User: The target is TsaE, a tRNA threonylcarbamoyladenosine biosynthesis protein from Bacteroidota, possibly one domain of it. The binder is a nanobody, numbered sequentially along the chain shown. These are the two starting sequences.
Target: MIYSLDQIDKVARKIIDDLEEHKVICVNGDMGAGKTTLIKKIGEFLGVSDAIHSPTFAIVNEYHCNDDTPMYHFDFYRITNILEAVNLGIEDYFYSNHLCFIEWSENITNLLPEKYLNINIKLTSESQREISFESYDRRK
Starting binder: QVQLQESGGGLVQAGGSLRLSCAVSGITSDIRLEYWYRQAPGKQRELVAIILVGDLLVYADSAKGRFTISRDNTKNTVYLQMDNLKPEDTAVYYCNALGPSGRYWGQGTQVTVSS

The two are predicted to dock like this:
Amino acid sequence: MIYSLDQIDKVARKIIDDLEEHKVICVNGDMGAGKTTLIKKIGEFLGVSDAIHSPTFAIVNEYHCNDDTPMYHFDFYRITNILEAVNLGIEDYFYSNHLCFIEWSENITNLLPEKYLNINIKLTSESQREISFESYDRRK
Amino acid sequence: QVQLQESGGGLVQAGGSLRLSCAVSGITSDIRLEYWYRQAPGKQRELVAIILVGDLLVYADSAKGRFTISRDNTKNTVYLQMDNLKPEDTAVYYCNALGPSGRYWGQGTQVTVSS
Repeated sequence: MIYSLDQIDKVARKIIDDLEEHKVICVNGDMGAGKTTLIKKIGEFLGVSDAIHSPTFAIVNEYHCNDDTPMYHFDFYRITNILEAVNLGIEDYFYSNHLCFIEWSENITNLLPEKYLNINIKLTSESQREISFESYDRRK
Repeated sequence: QVQLQESGGGLVQAGGSLRLSCAVSGITSDIRLEYWYRQAPGKQRELVAIILVGDLLVYADSAKGRFTISRDNTKNTVYLQMDNLKPEDTAVYYCNALGPSGRYWGQGTQVTVSS
């Protein structure tokens, strides 16, 4: 699916409808691909009232949806040693059964649960992105 | 429910070796991450070693080159081989496991290294 920033509301709604039972969602793409912008829009539709911004330095931010359930937003850009993530207890969030949106998940691949959703964003031009979805299940 | 039981601790002289075992029982197919922790008297519990997804082995700096974590899936047992032990390794050692059904702790086994 190809979109521009003026279509981001439609894309965010489609993602929410297509989450199904996935709770751990990796939002993948190069720097500047629009990962945080997309997560912000999804959070707005889930009723998050606080400003959503990348937790690059804090690693994780916690937000509350309309139904007062938590939503977690991770940015692992600065993680160079997986022990940093383990010492922060990151894996407990992934097994909490609450929504986790993860930027730069390739830096912590071995901490991800066996089942998660990949959302891939690729710049196709200055104003356009391509988005694709794939479920990952490494059981067995 | 998953249950963990450590064994193999004891008293050893500095430079010696011990092999800790963590017997895992219950529905073990849910376990994805496996850890060894230790806690010295008056100190906080600290990570020693992990088996991550994909059988990636990771060690704390204090353990690198001396300790080896391993798993025998036929026995549902996780091991910590500890070589060249030092008095500062004296602690209660705990195994821990995490999976979709929760986090599980063992009772711990005492390791005492005399000088």
Where does the binder sit, and how solid is the evidence?

Reply: The modelled site combines target helix residues Ile82, Leu83, Val86, Asn87, Glu91, Asp92, Tyr95, Asn110 and Leu111 with loop residues Leu112, Glu114 and Arg138. It is a greasy patch bordered by acids. The structures are computed, and every effect on binding discussed here comes from a computational score of the interface, not from an experiment.

User: First trial, with the starting binder as the template: Leu33Tyr + Val53Arg, in CDR1 and CDR2. Does the pair reduce how well the binder holds onto the target?

Reply: No, the predicted hold is about unchanged, so the template stays. Leu33 packs against target Glu91. Tyr33 also reaches Tyr95 and Leu111, and its side chain hydrogen-bonds to the backbone of Leu111 and Leu112. Val53 packs on Asn110 and Arg138 and bonds to Asn110 through its backbone. Arg53 keeps a backbone bond to Asn110 and its side chain gains one to the backbone of Leu112, but it loses the packing on Asn110 and brings its positive charge close to that of Arg138. That repulsion may offset the gains.

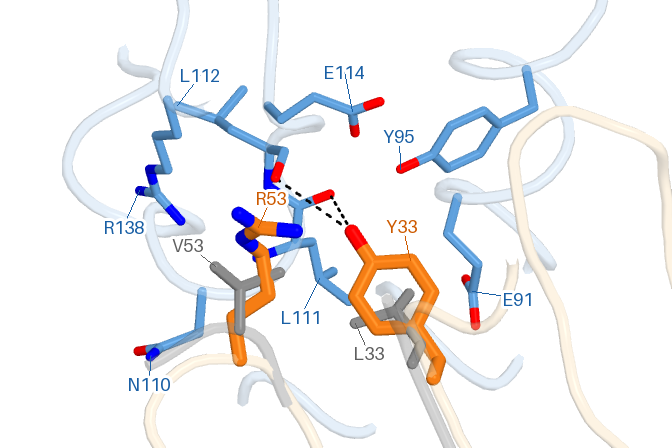
Leu33Tyr + Val53Arg, with the old side chains in gray, the new ones in orange and target residues including Glu91, Tyr95, Asn110 and Arg138 in blue. Dashes in these pictures mark polar contacts in a single prediction; only those that persist from model to model count as bonds in the text.

User: Next, Tyr59Leu + Arg103Ser, in CDR2 and CDR3. True or false: compared with the template, this pair changes binding very little?

Reply: False; binding is predicted to deteriorate badly, and the template stays. Tyr59 only grazes target Leu83, whereas Arg103 forms salt bridges with Glu91 and Asp92. The model finds no reliable placement for the variant, so there are no new contacts to read. Serine carries no charge to pair with those acids, which probably matters, though the trial cannot separate the two replacements.

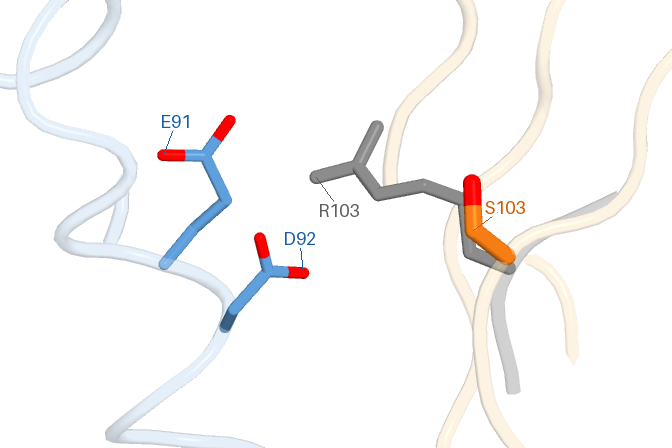
Arg103Ser, laid onto the earlier design's pose, with target residues Glu91 and Asp92.

User: Now Gly99Trp + Arg103Phe, both in CDR3. Is this variant a poorer binder of the target than the template?

Reply: Yes, a much poorer binder by prediction, and it is set aside. Gly99 lies lightly against target Tyr95, and Arg103 is the residue paired with Glu91 and Asp92. Again no trustworthy pose emerges. Phenylalanine is large but uncharged, so it cannot replace the salt bridges; the bulk of Trp99 may also contribute.

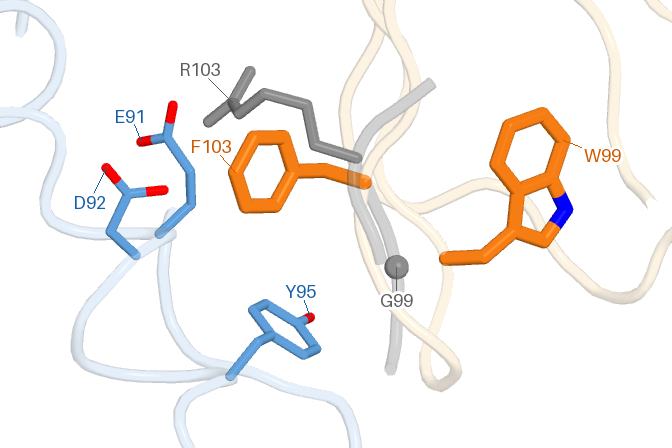
Gly99Trp + Arg103Phe, with target residues Glu91, Asp92 and Tyr95.

User: Take Leu52Pro + Leu98Gln, in CDR2 and CDR3. Any binding benefit?

Reply: None. The pair is a serious predicted liability, and the template is kept. Leu52 packs on target Ile82 and Asn110, and Leu98 on Glu91 and Tyr95. The variant has no dependable modelled pose. Both replacements give up a greasy side chain at the interface, a plausible reason for the loss, but the blame cannot be divided.

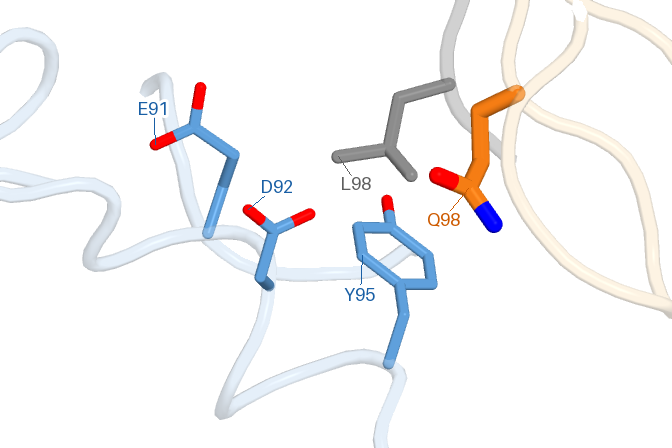
Leu98Gln, laid onto the earlier design's pose, with target residues Glu91, Asp92 and Tyr95.

User: What about Leu98Ser alone? Is it likely to be harmful to binding?

Reply: Yes, likely harmful: the predicted drop is plain, though not as large as the previous one. The template stays. Here the contacts can be read. Leu98 packs on target Glu91 and Tyr95, while Ser98 makes only slight contact with either. A small, polar side chain probably fills this spot too poorly. Since nothing else changes, the loss belongs to position 98.

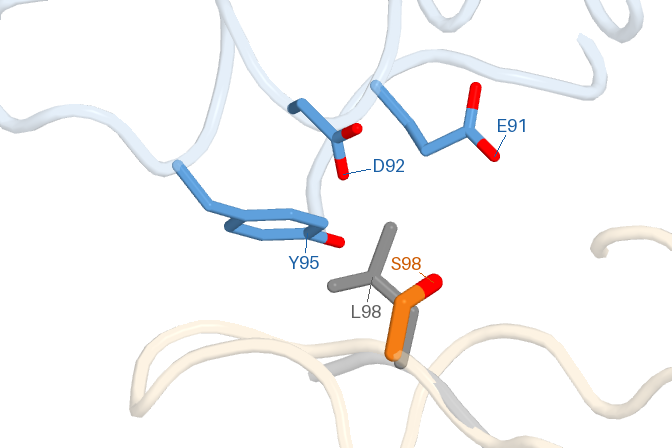
Leu98Ser, with target residues Glu91, Asp92 and Tyr95.

User: Try Ile50Leu + Leu98Asn, in CDR2 and CDR3. Is this a worse binder than the template?

Reply: Yes, it is expected to bind far worse, so it is not carried forward. Ile50 has only a light contact with target Val86, while Leu98 has its packing on Glu91 and Tyr95. The variant's pose is too uncertain to interpret. Asparagine is polar where leucine was greasy, which may account for much of the damage, but Leu50 cannot be cleared.

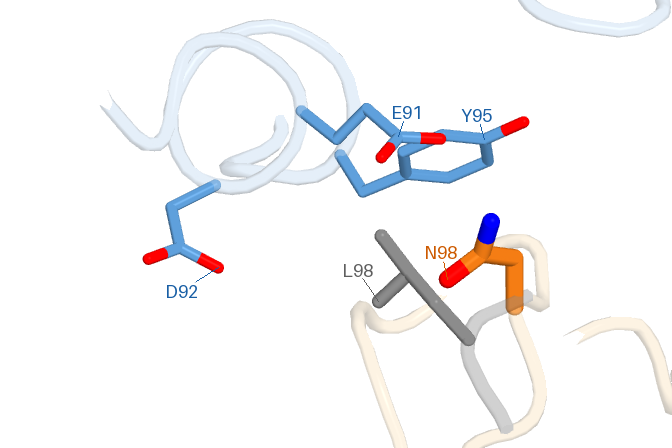
Leu98Asn, with target residues Glu91, Asp92 and Tyr95.

User: Position 98 faces acids, so consider Val58Ile + Leu98Lys, in CDR2 and CDR3. Does the pair reduce how firmly the binder holds on?

Reply: Yes, the hold is predicted to be greatly reduced, and the template remains. Val58 packs on target Ile82 and Leu83, and Leu98 on Glu91 and Tyr95. No reliable pose shows where Lys98 or Ile58 would go. A positive charge near Glu91 might look attractive, but it evidently does not rescue this pair; losing leucine's greasy surface is one possible reason.

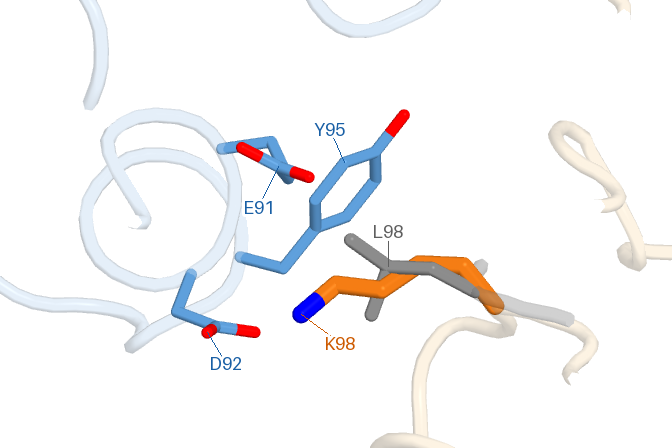
Leu98Lys, laid onto the earlier design's pose, with target residues Glu91, Asp92 and Tyr95.

User: Now Leu33Phe + Pro100Leu, in CDR1 and CDR3. True or false: binding changes very little compared with the template?

Reply: False; binding is predicted to improve, and this variant becomes the new template. Leu33 packs on target Glu91 alone, while Phe33 also covers Tyr95 and Leu111. Residue 100 packs on Tyr95 both as proline and as leucine. The broader aromatic surface of Phe33 is a reasonable explanation, but the pair was tested together, so neither replacement earns sole credit.

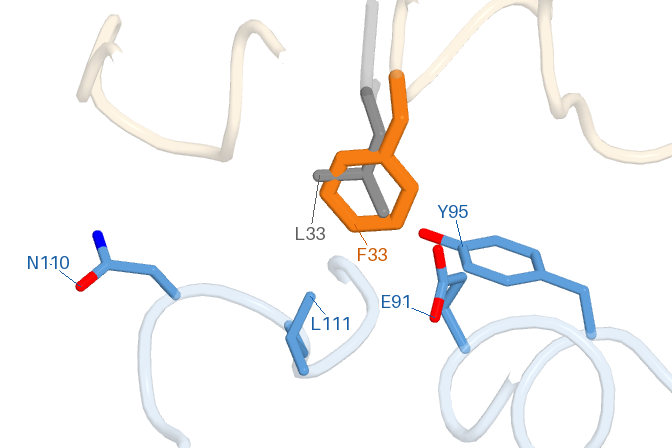
Leu33Phe, with target residues Glu91, Tyr95, Asn110 and Leu111.

User: On that new template, Arg32Tyr in CDR1. Is the variant a poorer binder?

Reply: Yes, a far poorer binder by prediction, and it is dropped. Arg32 packs on target Tyr95 and Glu114 and forms a salt bridge with Glu114. Tyr32 keeps the packing and hydrogen-bonds to Glu114, but the salt bridge is gone, and binder Leu100 loses its contact with Tyr95. An uncharged tyrosine probably makes a weaker partner for the acid.

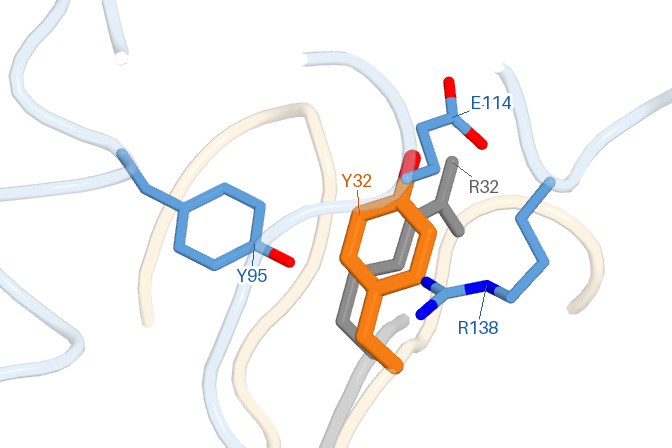
Arg32Tyr, with target residues Tyr95, Glu114 and Arg138.

User: Next, Phe33Leu + Leu52Met, returning position 33 to its original residue and altering CDR2. Any binding benefit?

Reply: No benefit and no harm are predicted, so the template is unchanged. Leu33 keeps the packing on target Glu91 but gives up Tyr95 and Leu111. Met52 still packs on Ile82, Asn110 and Leu111, as Leu52 does, while binder Val58 loses Ile82. The contacts suggest a loss that the prediction does not show. That leaves the value of Phe33 in doubt, unless Met52 compensates for its removal.

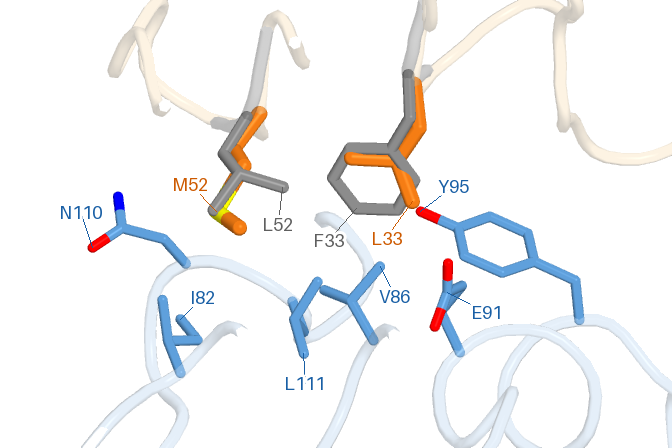
Phe33Leu + Leu52Met, with target residues including Ile82, Glu91, Tyr95, Asn110 and Leu111.

User: Consider Gly99Thr + Leu100Glu in CDR3. Is it likely to be harmful?

Reply: No, likely neutral, and the template stays. Thr99 touches target Tyr95 as lightly as Gly99 does. Glu100 abandons Leu100's packing on Tyr95 and sits near Glu114, a like charge, but forms a salt bridge with Arg139. Meanwhile the side chain of binder Arg32 gains hydrogen bonds to the backbone of Leu112 and Pro113, and also packs on Pro113. These gains and losses may roughly cancel.

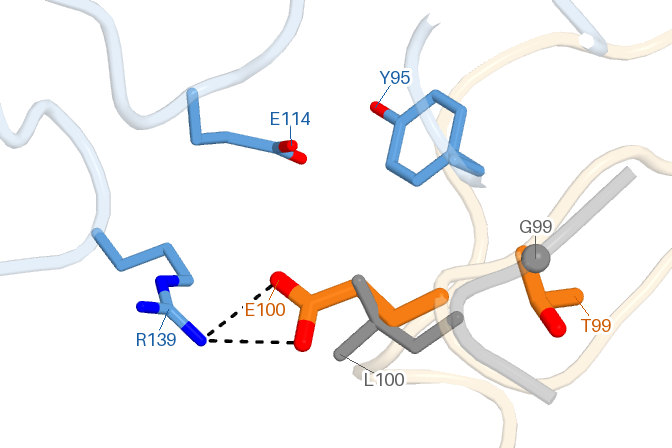
Gly99Thr + Leu100Glu, with target residues Tyr95, Glu114 and Arg139.

User: Then Gly54Pro + Leu56Thr in CDR2. Does the binder become worse than the template?

Reply: No, it is predicted to bind about the same, and the template stays. Pro54 brushes target Asn110 and Arg138, where Gly54 has no steady contact. Thr56 swaps Leu56's packing on Asn110 for a hydrogen bond to it. Binder Arg32 gains a bond to the backbone of Leu112, but Val53 loses a backbone bond to Asn110 and its packing there. Polar Thr56 suits polar Asn110, which may help balance the losses.

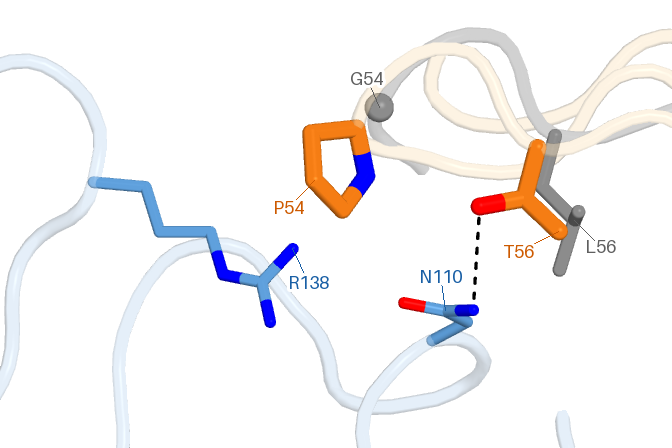
Gly54Pro + Leu56Thr, with target residues Asn110 and Arg138.

User: Try larger aromatics: Leu56Phe + Leu98Trp, in CDR2 and CDR3. Do they reduce the binder's hold?

Reply: Yes, the predicted hold falls sharply, and the template is kept. Leu56 packs on target Asn110 and Leu98 on Glu91 and Tyr95, but the variant has no pose firm enough to show what replaces those contacts. Trp98 is greasy, so polarity cannot be the problem there; excess size is a possible reason, at either position.

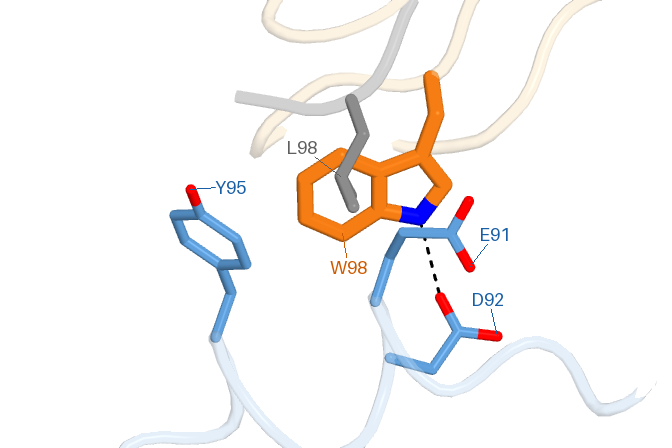
Leu98Trp, with target residues Glu91, Asp92 and Tyr95.

User: Gly99Asp alone, in CDR3. True or false: it changes binding very little?

Reply: False; binding is predicted to deteriorate plainly, so the template stays. Asp99 touches target Tyr95 as lightly as Gly99 does, but binder Arg32 loses its salt bridge with Glu114. Adding a negative charge to a binder that faces several acids is probably unfavorable.

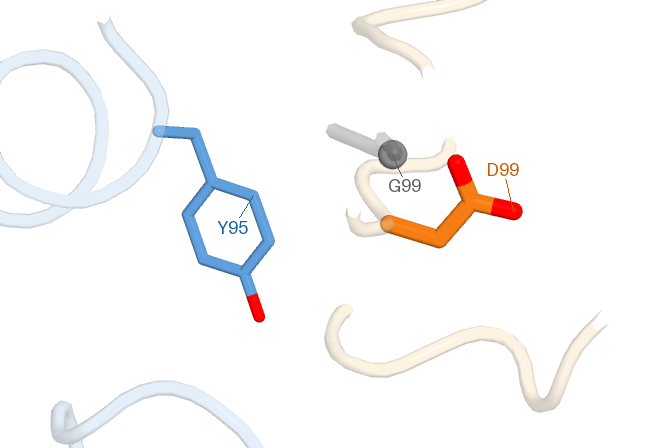
Gly99Asp, with target residue Tyr95.

User: Tyr59His alone, in CDR2. Is this a poorer binder than the template?

Reply: No, a better binder by prediction, and it becomes the new template. His59 makes the same slight contact with target Leu83 as Tyr59. The visible gain is elsewhere: framework residue Leu47 now packs on Val86. That extra greasy contact may help, but the contacts explain the improvement only in part.

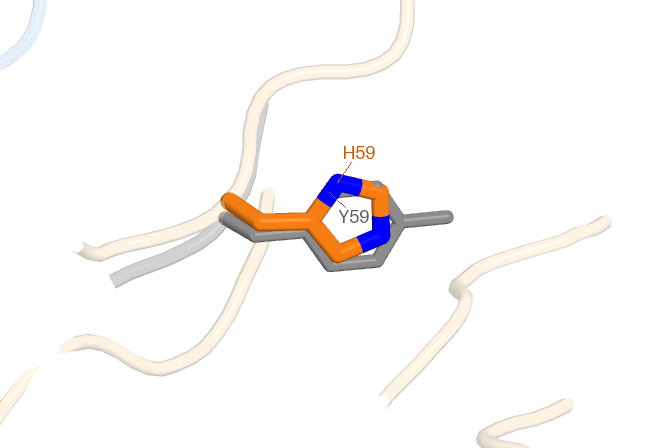
Tyr59His, with no target residue close enough to be drawn.

User: On this template, Arg32Trp + Tyr35Gln, both in CDR1. Any binding benefit?

Reply: None; it is a large predicted liability, and the template stays. Arg32 has its salt bridge with target Glu114 and packing on Tyr95, while Tyr35 packs on and hydrogen-bonds to Glu91. The variant yields no credible pose. Tryptophan cannot supply arginine's charge, a likely part of the trouble, though Gln35 may share it.

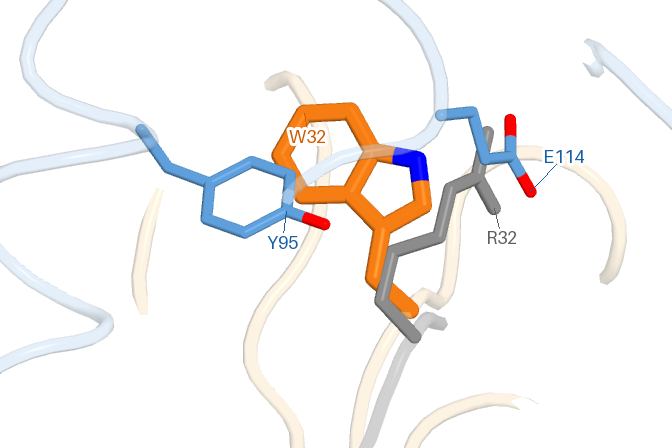
Arg32Trp, with target residues Tyr95 and Glu114.

User: And Leu56Lys + Val58Ala in CDR2? Is the pair likely to be harmful?

Reply: No, likely beneficial: binding is predicted to improve, and the variant becomes the template. Lys56 still packs on target Asn110, as Leu56 does. Ala58 keeps Val58's contact with Leu83 but loses Ile82. The contacts therefore do not explain the gain, and it cannot be assigned to either replacement.

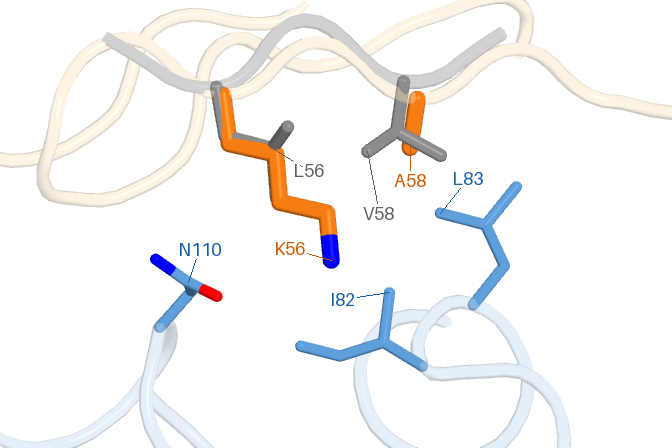
Leu56Lys + Val58Ala, with target residues Ile82, Leu83 and Asn110.

User: Which design is the best overall, and what separates it from the start?

Reply: It is this last template, which carries Leu33Phe, Leu56Lys, Val58Ala, Tyr59His and Pro100Leu. It is predicted to bind far better than the starting binder, with a confidently modelled interface.
Final binder: QVQLQESGGGLVQAGGSLRLSCAVSGITSDIRFEYWYRQAPGKQRELVAIILVGDKLAHADSAKGRFTISRDNTKNTVYLQMDNLKPEDTAVYYCNALGLSGRYWGQGTQVTVSS

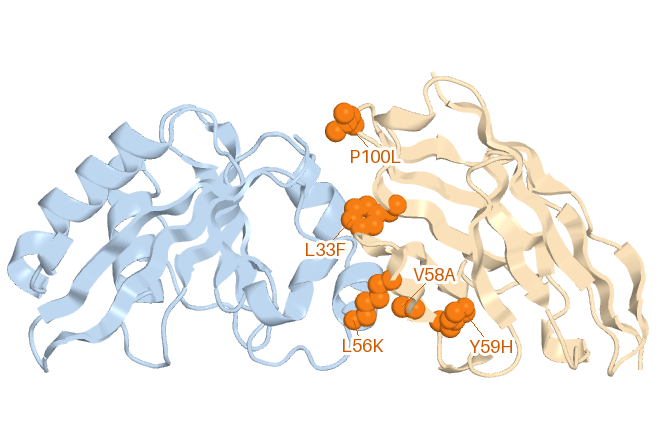
The whole final complex, with the target in pale blue, the binder in pale orange and the side chains that differ from the start as orange spheres.

User: What, then, does this target want from a binder?

Reply: The predictions favor charge at the acidic edge and well-fitted greasy side chains between. Keep Arg32 for Glu114: tyrosine alone costs a great deal there. Keep Arg103 for Glu91 and Asp92; both pairs that removed it fare far worse, though each had a second change. Tyr35 bonds to Glu91, but its only replacement came alongside the loss of Arg32.

Leucine is the safest choice at 98. Serine alone is harmful, and glutamine, asparagine, lysine and tryptophan all appear in pairs that fail badly. Position 52 favors a flexible greasy residue, leucine or perhaps methionine, on Ile82, Asn110 and Leu111. Position 33 is more forgiving: phenylalanine belongs to an improving pair, yet leucine and tyrosine appear in neutral ones. Leu100 is favored but not proven essential, since glutamate is tolerated alongside Thr99.

At the CDR2 edge, Val53 offers backbone bonds to Asn110, Lys56 and Ala58 work as a pair, and His59 helps by itself. Avoid an acid at 99, where aspartate alone does harm, and be wary of polar or oversized side chains at 98 and of any change that gives up Arg32 or Arg103.